Researcher: How does a small helical binder hold a surface that mixes oily side chains, exposed backbone and arginines? The target is a rubredoxin-like domain-containing protein from Pseudoflavonifractor, and the binder is a 72-residue minibinder.

Target sequence: MNRKAFNRINYGLFLVGSVLEGKYQGCVVNSLHQITSSNPAKFSLSLNKSNETYKAVEAAGSFAATVLERGTPKELVDLFGYKSGRVVDKYEGFQVETDGAGNPYVKDHALARISCKIVDKLDLGSYVLFVCEATEAEVLGEGPAMTLDDYRGEGGATPAAATVVRIVEEVAWRCTICGYIAERETLPDDYRCPICRAPKDKFEKM

Starting binder: FEEEIYQRLKKGDIDAGYEFMDKLQELKQQGKEDAMHDLIREFLEMLQEENKKVFKEFREFFNEEWPFYLMN

This is the structural model for those sequences.
Amino acid sequence: MNRKAFNRINYGLFLVGSVLEGKYQGCVVNSLHQITSSNPAKFSLSLNKSNETYKAVEAAGSFAATVLERGTPKELVDLFGYKSGRVVDKYEGFQVETDGAGNPYVKDHALARISCKIVDKLDLGSYVLFVCEATEAEVLGEGPAMTLDDYRGEGGATPAAATVVRIVEEVAWRCTICGYIAERETLPDDYRCPICRAPKDKFEKM
Amino acid sequence: FEEEIYQRLKKGDIDAGYEFMDKLQELKQQGKEDAMHDLIREFLEMLQEENKKVFKEFREFFNEEWPFYLMN
């Protein structure tokens, strides 16, 4: 079996948020898909059982999802992708609102918010596949959605993007160990690579 | 484990890279995120010291693959 064939699939990127024991839990997913078009619209979501967000979604029976815009900072994706909600409050420093069920969602870099309730699930071993119905939906922004290919390819480095004053922050740092690229003007002295946790002195300016 | 993966990568065994990624996902599934991040750093550091060609090839592979294995 040539597993490189799986890399030809591209995915949208979403944040998913829910509540566990009074605390917000959220993660980035590439596994949210609309699976029916009739009303109510149904979606699927697959989560690893070890993820705190899985535990929250399982317990709450609902979640809020946001569609990430192309150009979302990799740091936001990495925070929600690799940090555990047991260790840090991922939501600190963002524009956070709650849906009608009390689930959190981040408005920063969001094109849309889709709130869902769980209506069925399939235990896949280390993962659970949730079948969901959309209960709330709102458009939050304009522009193209972020994909996994955008995340891998530094997302949105086009000539048109380069003419915007905000994009003058073209400074980036490469982790010399794992190759992760930090899209920041400066790295704090205590910075750690979100992938391999290498210290700041392992980064070089690009 | 790391030594076995390295010897297979030296021989051009594509499956070795995916077995490394599967181990990372196993550690994540077990809630051992610190061990997962340490394994990434320590293995890549070992490759960088031992064989720069294998290091560059594996790092390119790793950068393509890890988002798929570490999300959700």

Modeller: Every verdict on binding comes from a computed assessment of the interface, and the structures too are predicted rather than measured. Each mutant is compared with the template, the best design so far.

Researcher: Take binder substitutions D22→T and F68→D. D22 forms a salt bridge with target R3, and F68 rests against target Y11.

Modeller: The pair is predicted to destabilize the complex severely, and no reliable pose emerges. Losing a charge pair or putting a carboxylate in place of a ring could each be costly. The starting design remains the template.

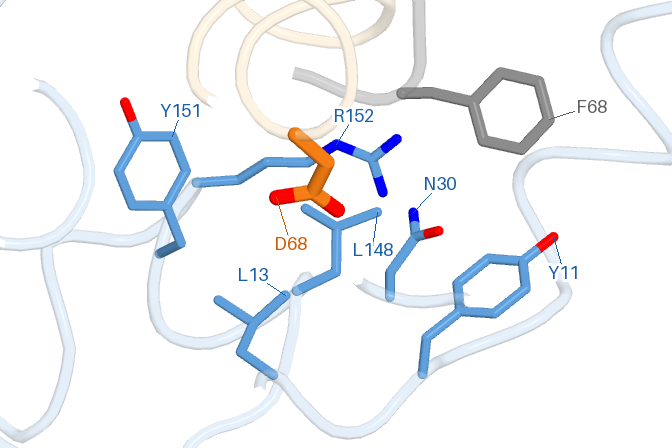
F68→D overlaid on the template's pose near target Y11, L148 and R152, with the old side chain gray, the new one orange and target residues blue. The close-ups each come from a single predicted structure, whose polar contacts are dashed; the discussion ignores those that don't recur across predictions.

Researcher: What about H37→S with E64→L? In binder helix 3, H37 hydrogen-bonds to target I195's backbone and touches R197. In helix 4, E64's backbone hydrogen-bonds to target R152.

Modeller: Predicted affinity increases, making this the template. S37 keeps the hydrogen bond and lies against target C196 and R197, while L64 keeps its backbone bond and reaches target N7. Binder D38 gains a salt bridge with R197, though binder E33 loses one with target R86. Serine may let the helix settle closer, but either substitution could be responsible.

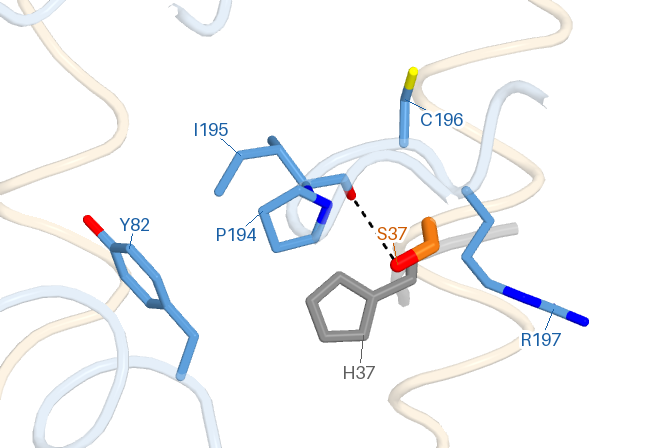
H37→S beside target I195, C196 and R197.

Researcher: And D22→E with R59→M? D22 has no persistent contact in this template. R59 hydrogen-bonds to target T176's backbone and touches C178.

Modeller: This mutant is predicted to bind far worse and is set aside, with no dependable pose. Methionine cannot donate arginine's hydrogen bond, which may matter, but the longer acid at 22 could also contribute.

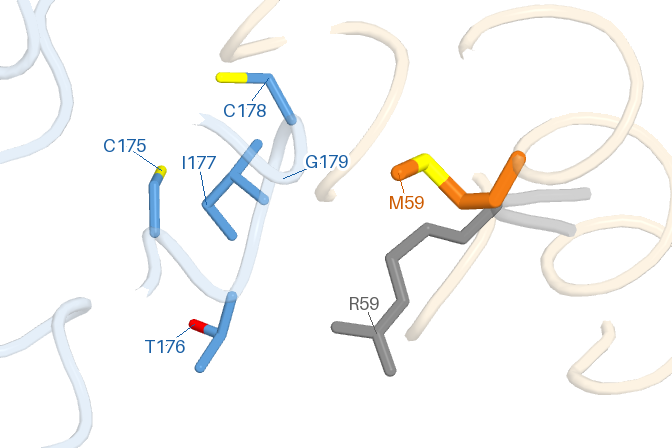
R59→M along target residues C175 to G179.

Researcher: What does Y69→E do? Binder Y69 initially hydrogen-bonded to target R3 but has no lasting contact now.

Modeller: It is predicted to be strongly deleterious and is dropped. E69 forms a salt bridge with R3, yet binder Q29, F62 and N63 lose contacts with target N48, C178 and G179, respectively. Perhaps the ring supports the binder's own shape in a way a new charge pair cannot replace.

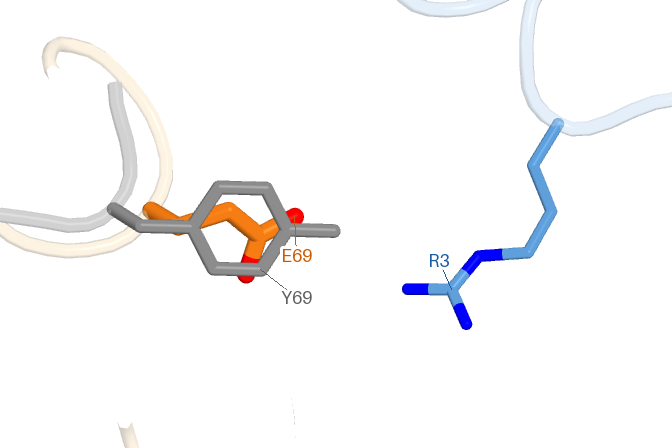
Y69→E near target R3.

Researcher: Consider L70→Y, where the binder's leucine leans on target Y82.

Modeller: Predicted affinity decreases, so leucine stays. The tyrosine hydrogen-bonds to target D78 and Y151 and touches G81, Y82 and I195. However, binder W66 loses I195, F62 loses target C178, and Q29 loses target N48. Among these neighbours, the larger ring seems to gain contacts at their expense.

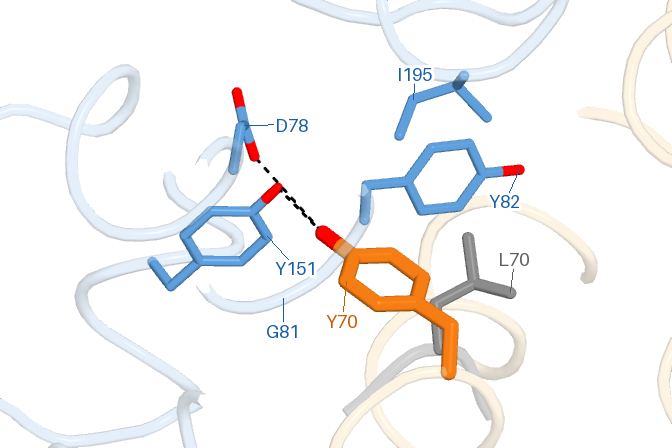
L70→Y among target D78, G81, Y82, Y151 and I195.

Researcher: How about R59→Q alone, replacing the arginine that bonds to target T176's backbone and touches C178?

Modeller: It is predicted to strengthen binding and joins the template. Q59 hydrogen-bonds to target I177's backbone instead and lies against C178 and G179. A shorter, neutral amide plausibly fits this loop better while still supplying a donor.

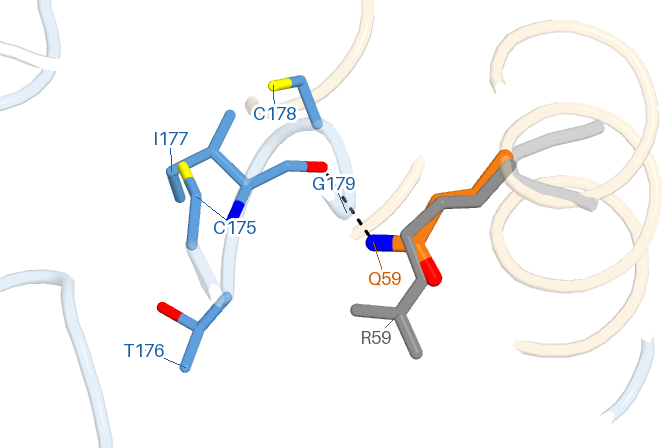
R59→Q beside target T176, I177, C178 and G179.

Researcher: Now E65→Q, L70→Y and M71→F together. E65 hydrogen-bonds to target N7, L70 touches target Y82 and I195, and M71 sits among target L13, V28, Y82, L148 and Y151.

Modeller: The combination is predicted to stabilize the complex, and all three carry forward. Q65 retains N7, and Y70 touches G81 and Y82. F71 keeps methionine's partners and adds target V77 and G81, suggesting that it fills this hydrophobic pocket more fully. No substitution can claim the gain alone, but the earlier predicted penalty for Y70 is either outweighed or dependent on its surroundings.

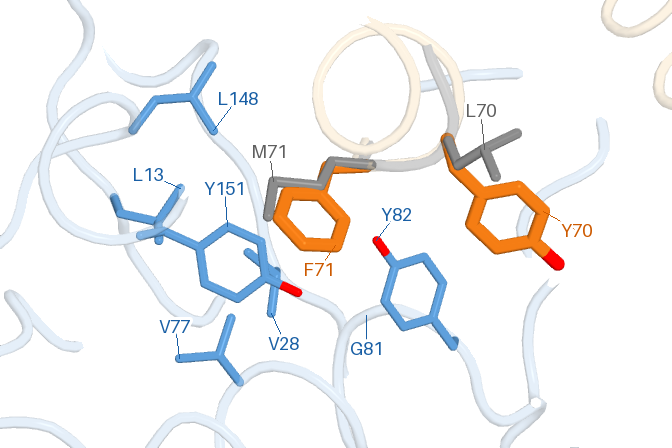
M71→F and L70→Y with target L13, V28, V77, G81, Y82, L148 and Y151.

Researcher: What of Q29→N in binder helix 2? Q29 hydrogen-bonds to target N48 and touches S126.

Modeller: That is predicted to be neutral, leaving the template unchanged. N29 hydrogen-bonds to both residues, and binder K28's backbone gains a bond to target S50. Either amide appears adequate, and the added bonds bring no clear advantage.

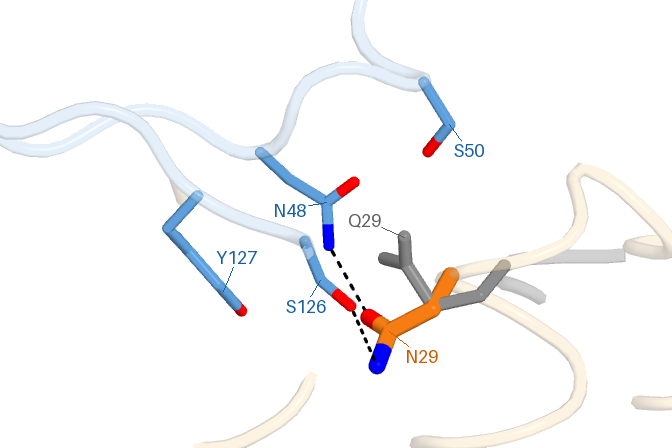
Q29→N near target N48, S50 and S126.

Researcher: Suppose D22→E, L44→R and Q59→Y are combined. Here D22 pairs with target R3, L44 covers target I177 and C178, and Q59 lies along that loop, bonded to I177's backbone.

Modeller: Predicted affinity decreases sharply, no trustworthy pose is found, and none is kept. Arginine would put charge against a nonpolar patch, and tyrosine might crowd the loop. D22→E has appeared in another disrupted mutant, but never alone, so the cause stays open.

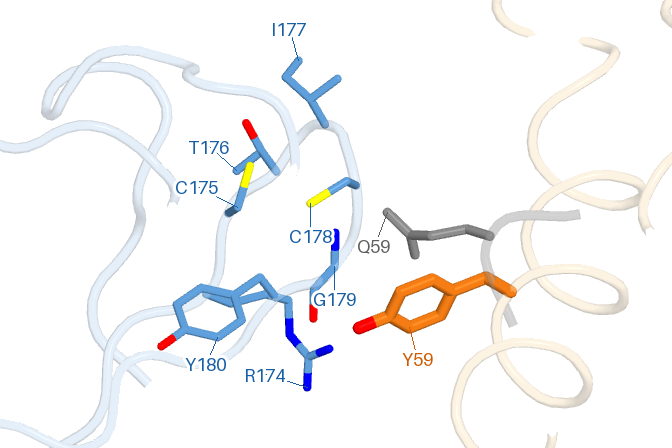
Q59→Y overlaid on the template's pose beside target R174 to Y180.

Researcher: And Q29→N with W66→K? Q29 contacts target N48 and S126, while W66 lies against target Y82 and I195.

Modeller: This mutant is predicted to bind better and becomes the template. N29 keeps both partners, as does K66, presumably through its hydrocarbon stem. Binder E33 regains target R86 and binder I40 touches I195, while Q65 loses target N7. Since Q29→N alone is predicted to be neutral, lysine probably makes the difference, perhaps by easing crowding near binder Y70.

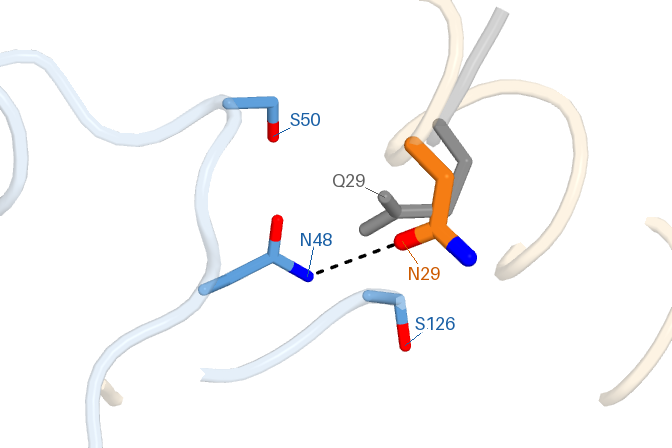
Q29→N with target N48, S50 and S126.

Researcher: What happens with E60→D and F68→P? E60 has no regular target partner, while F68 nestles against target Y11, L148 and R152.

Modeller: They are predicted to weaken binding greatly, with no credible pose, and are discarded. Proline removes the ring and may distort helix 4. As with aspartate at 68, the phenylalanine's loss is a likely cause, though neither mutant isolates it.

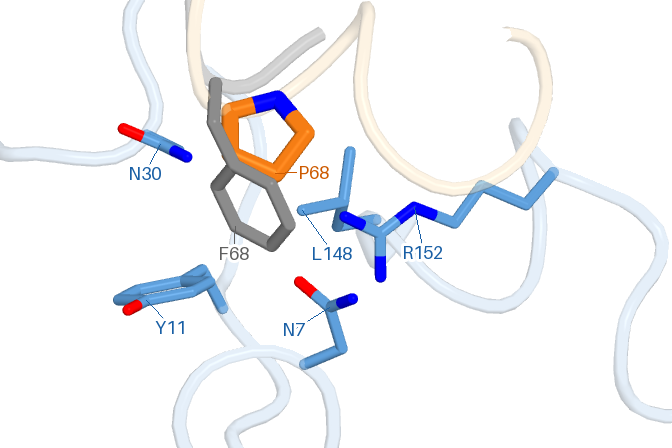
F68→P near target Y11, L148 and R152.

Researcher: Take E33→D, D34→E and S37→L. E33 pairs with target R86, D34 holds target R197 by a salt bridge and a backbone hydrogen bond, and S37 bonds to target I195's backbone.

Modeller: A large destabilization of the complex is predicted, so the template stands. Both salt bridges survive, but the hydrogen bonds at 34 and 37 disappear. Leucine touches I195 and R197 yet lacks the side-chain donor that histidine and serine offer. Matching charges alone seems insufficient here.

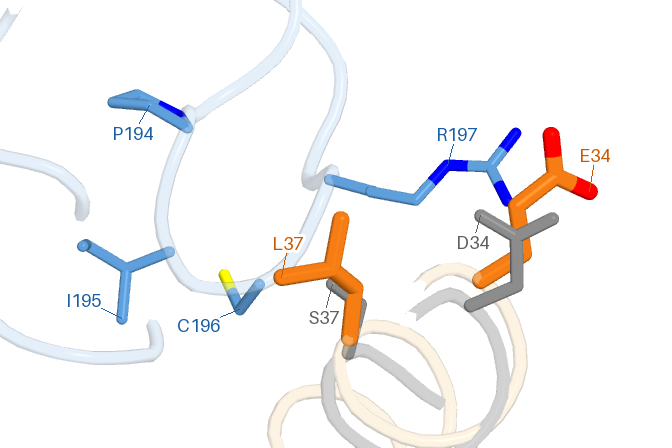
S37→L and D34→E beside target I195, C196 and R197.

Researcher: How do D34→E and N72→H fare? D34 grips target R197. The binder's terminal N72 makes backbone hydrogen bonds with target V28 and N48, bonds to N30, S31 and N51, and touches V29.

Modeller: Predicted affinity falls steeply, and both are rejected. E34 still touches R197 but loses the salt bridge and hydrogen bond. H72 keeps N30 and N51 and meets target Y127, but gives up V28, V29, S31 and N48. The ring may be too bulky for this polar niche, although D34→E could share the blame.

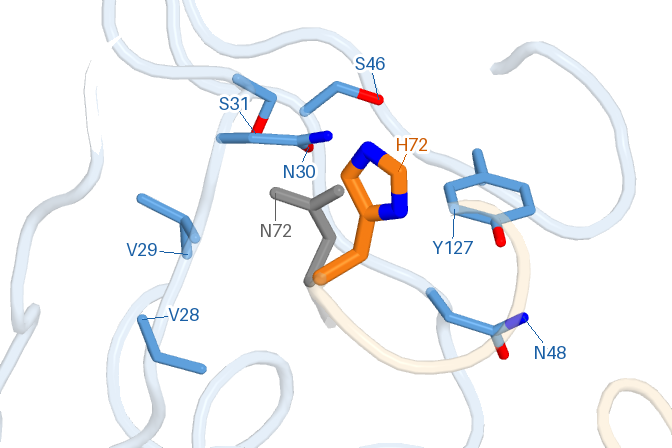
N72→H among target V28, N30, S31, N48 and Y127.

Researcher: What about F55→V with E60→R? F55 touches target I177, and E60 has no consistent target contact.

Modeller: The pair is predicted to be deleterious and is not retained. Neither new residue holds a contact, and binder Q59 loses target G179 while gaining a bond to T176's backbone. Valine is probably too short to cover I177. The contacts do not reveal what the charge reversal contributes.

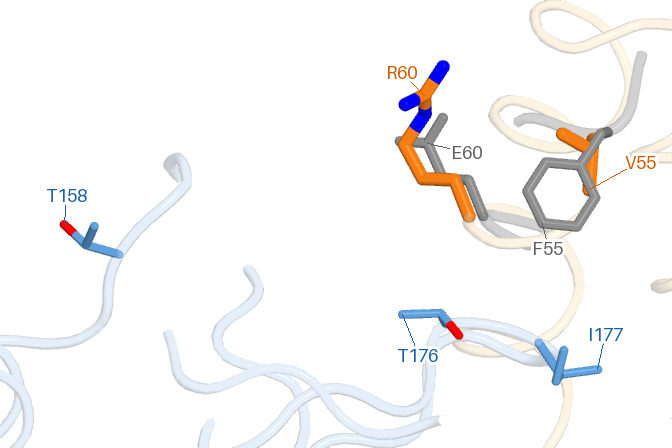
F55→V and E60→R near target T158, T176 and I177.

Researcher: And Q59→S with N72→S? Q59 lines target I177 to G179, and N72 holds its hydrogen-bond network around target N30 and S31.

Modeller: This mutant is predicted to bind much worse, so the template is kept. S59 only grazes I177. S72 preserves much of the network but loses target N51 and S31's backbone, and binder P67 loses target Y151. Serine may lack the reach of either amide.

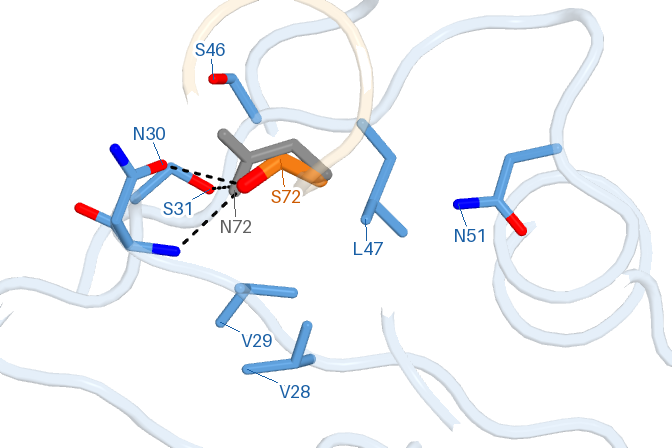
N72→S among target V28, N30, S31 and N51.

Researcher: Which design comes out best overall?

Modeller: The one carrying Q29→N, H37→S, R59→Q, E64→L, E65→Q, W66→K, L70→Y and M71→F. It is predicted to bind far better than the start, with a confidently modelled interface.

Its sequence: FEEEIYQRLKKGDIDAGYEFMDKLQELKNQGKEDAMSDLIREFLEMLQEENKKVFKEFQEFFNLQKPFYYFN

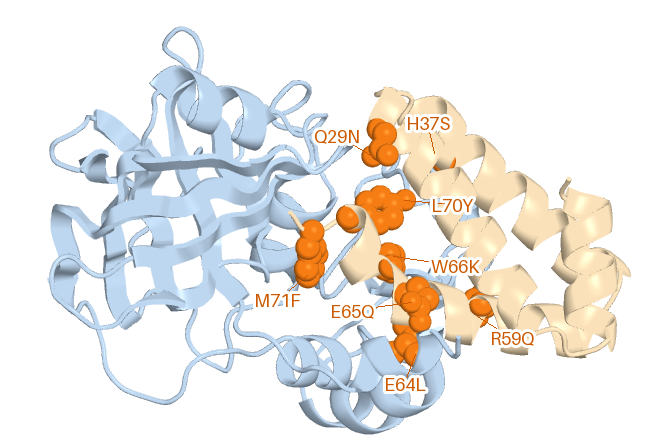
The final complex, with the target pale blue, the binder pale orange and side chains that differ from the start as orange spheres.

Researcher: So what does this target want from a binder?

Modeller: The predictions favor a hydrophobic tail with a polar tip: binder F68 against target Y11 and L148, F71 in the pocket around target L13, V28 and Y82, and N72 bonding near target N30 and S31. Alongside, lysine at 66 is favored over tryptophan when 70 is tyrosine.

The target's cysteine-bearing loops appear to want nonpolar cover from binder I40, L44, F55 and F62, plus well-sized donors to their backbone, serine at 37 and glutamine at 59. Binder D22, E33, and D34 with D38 meet target R3, R86 and R197, respectively.

The predictions disfavor replacing Y69 with glutamate for the sake of a salt bridge. They also caution against lengthening D22 or D34, shrinking F55 or Q59, putting leucine at 37, or replacing F68 or N72, although those substitutions appear only in combinations.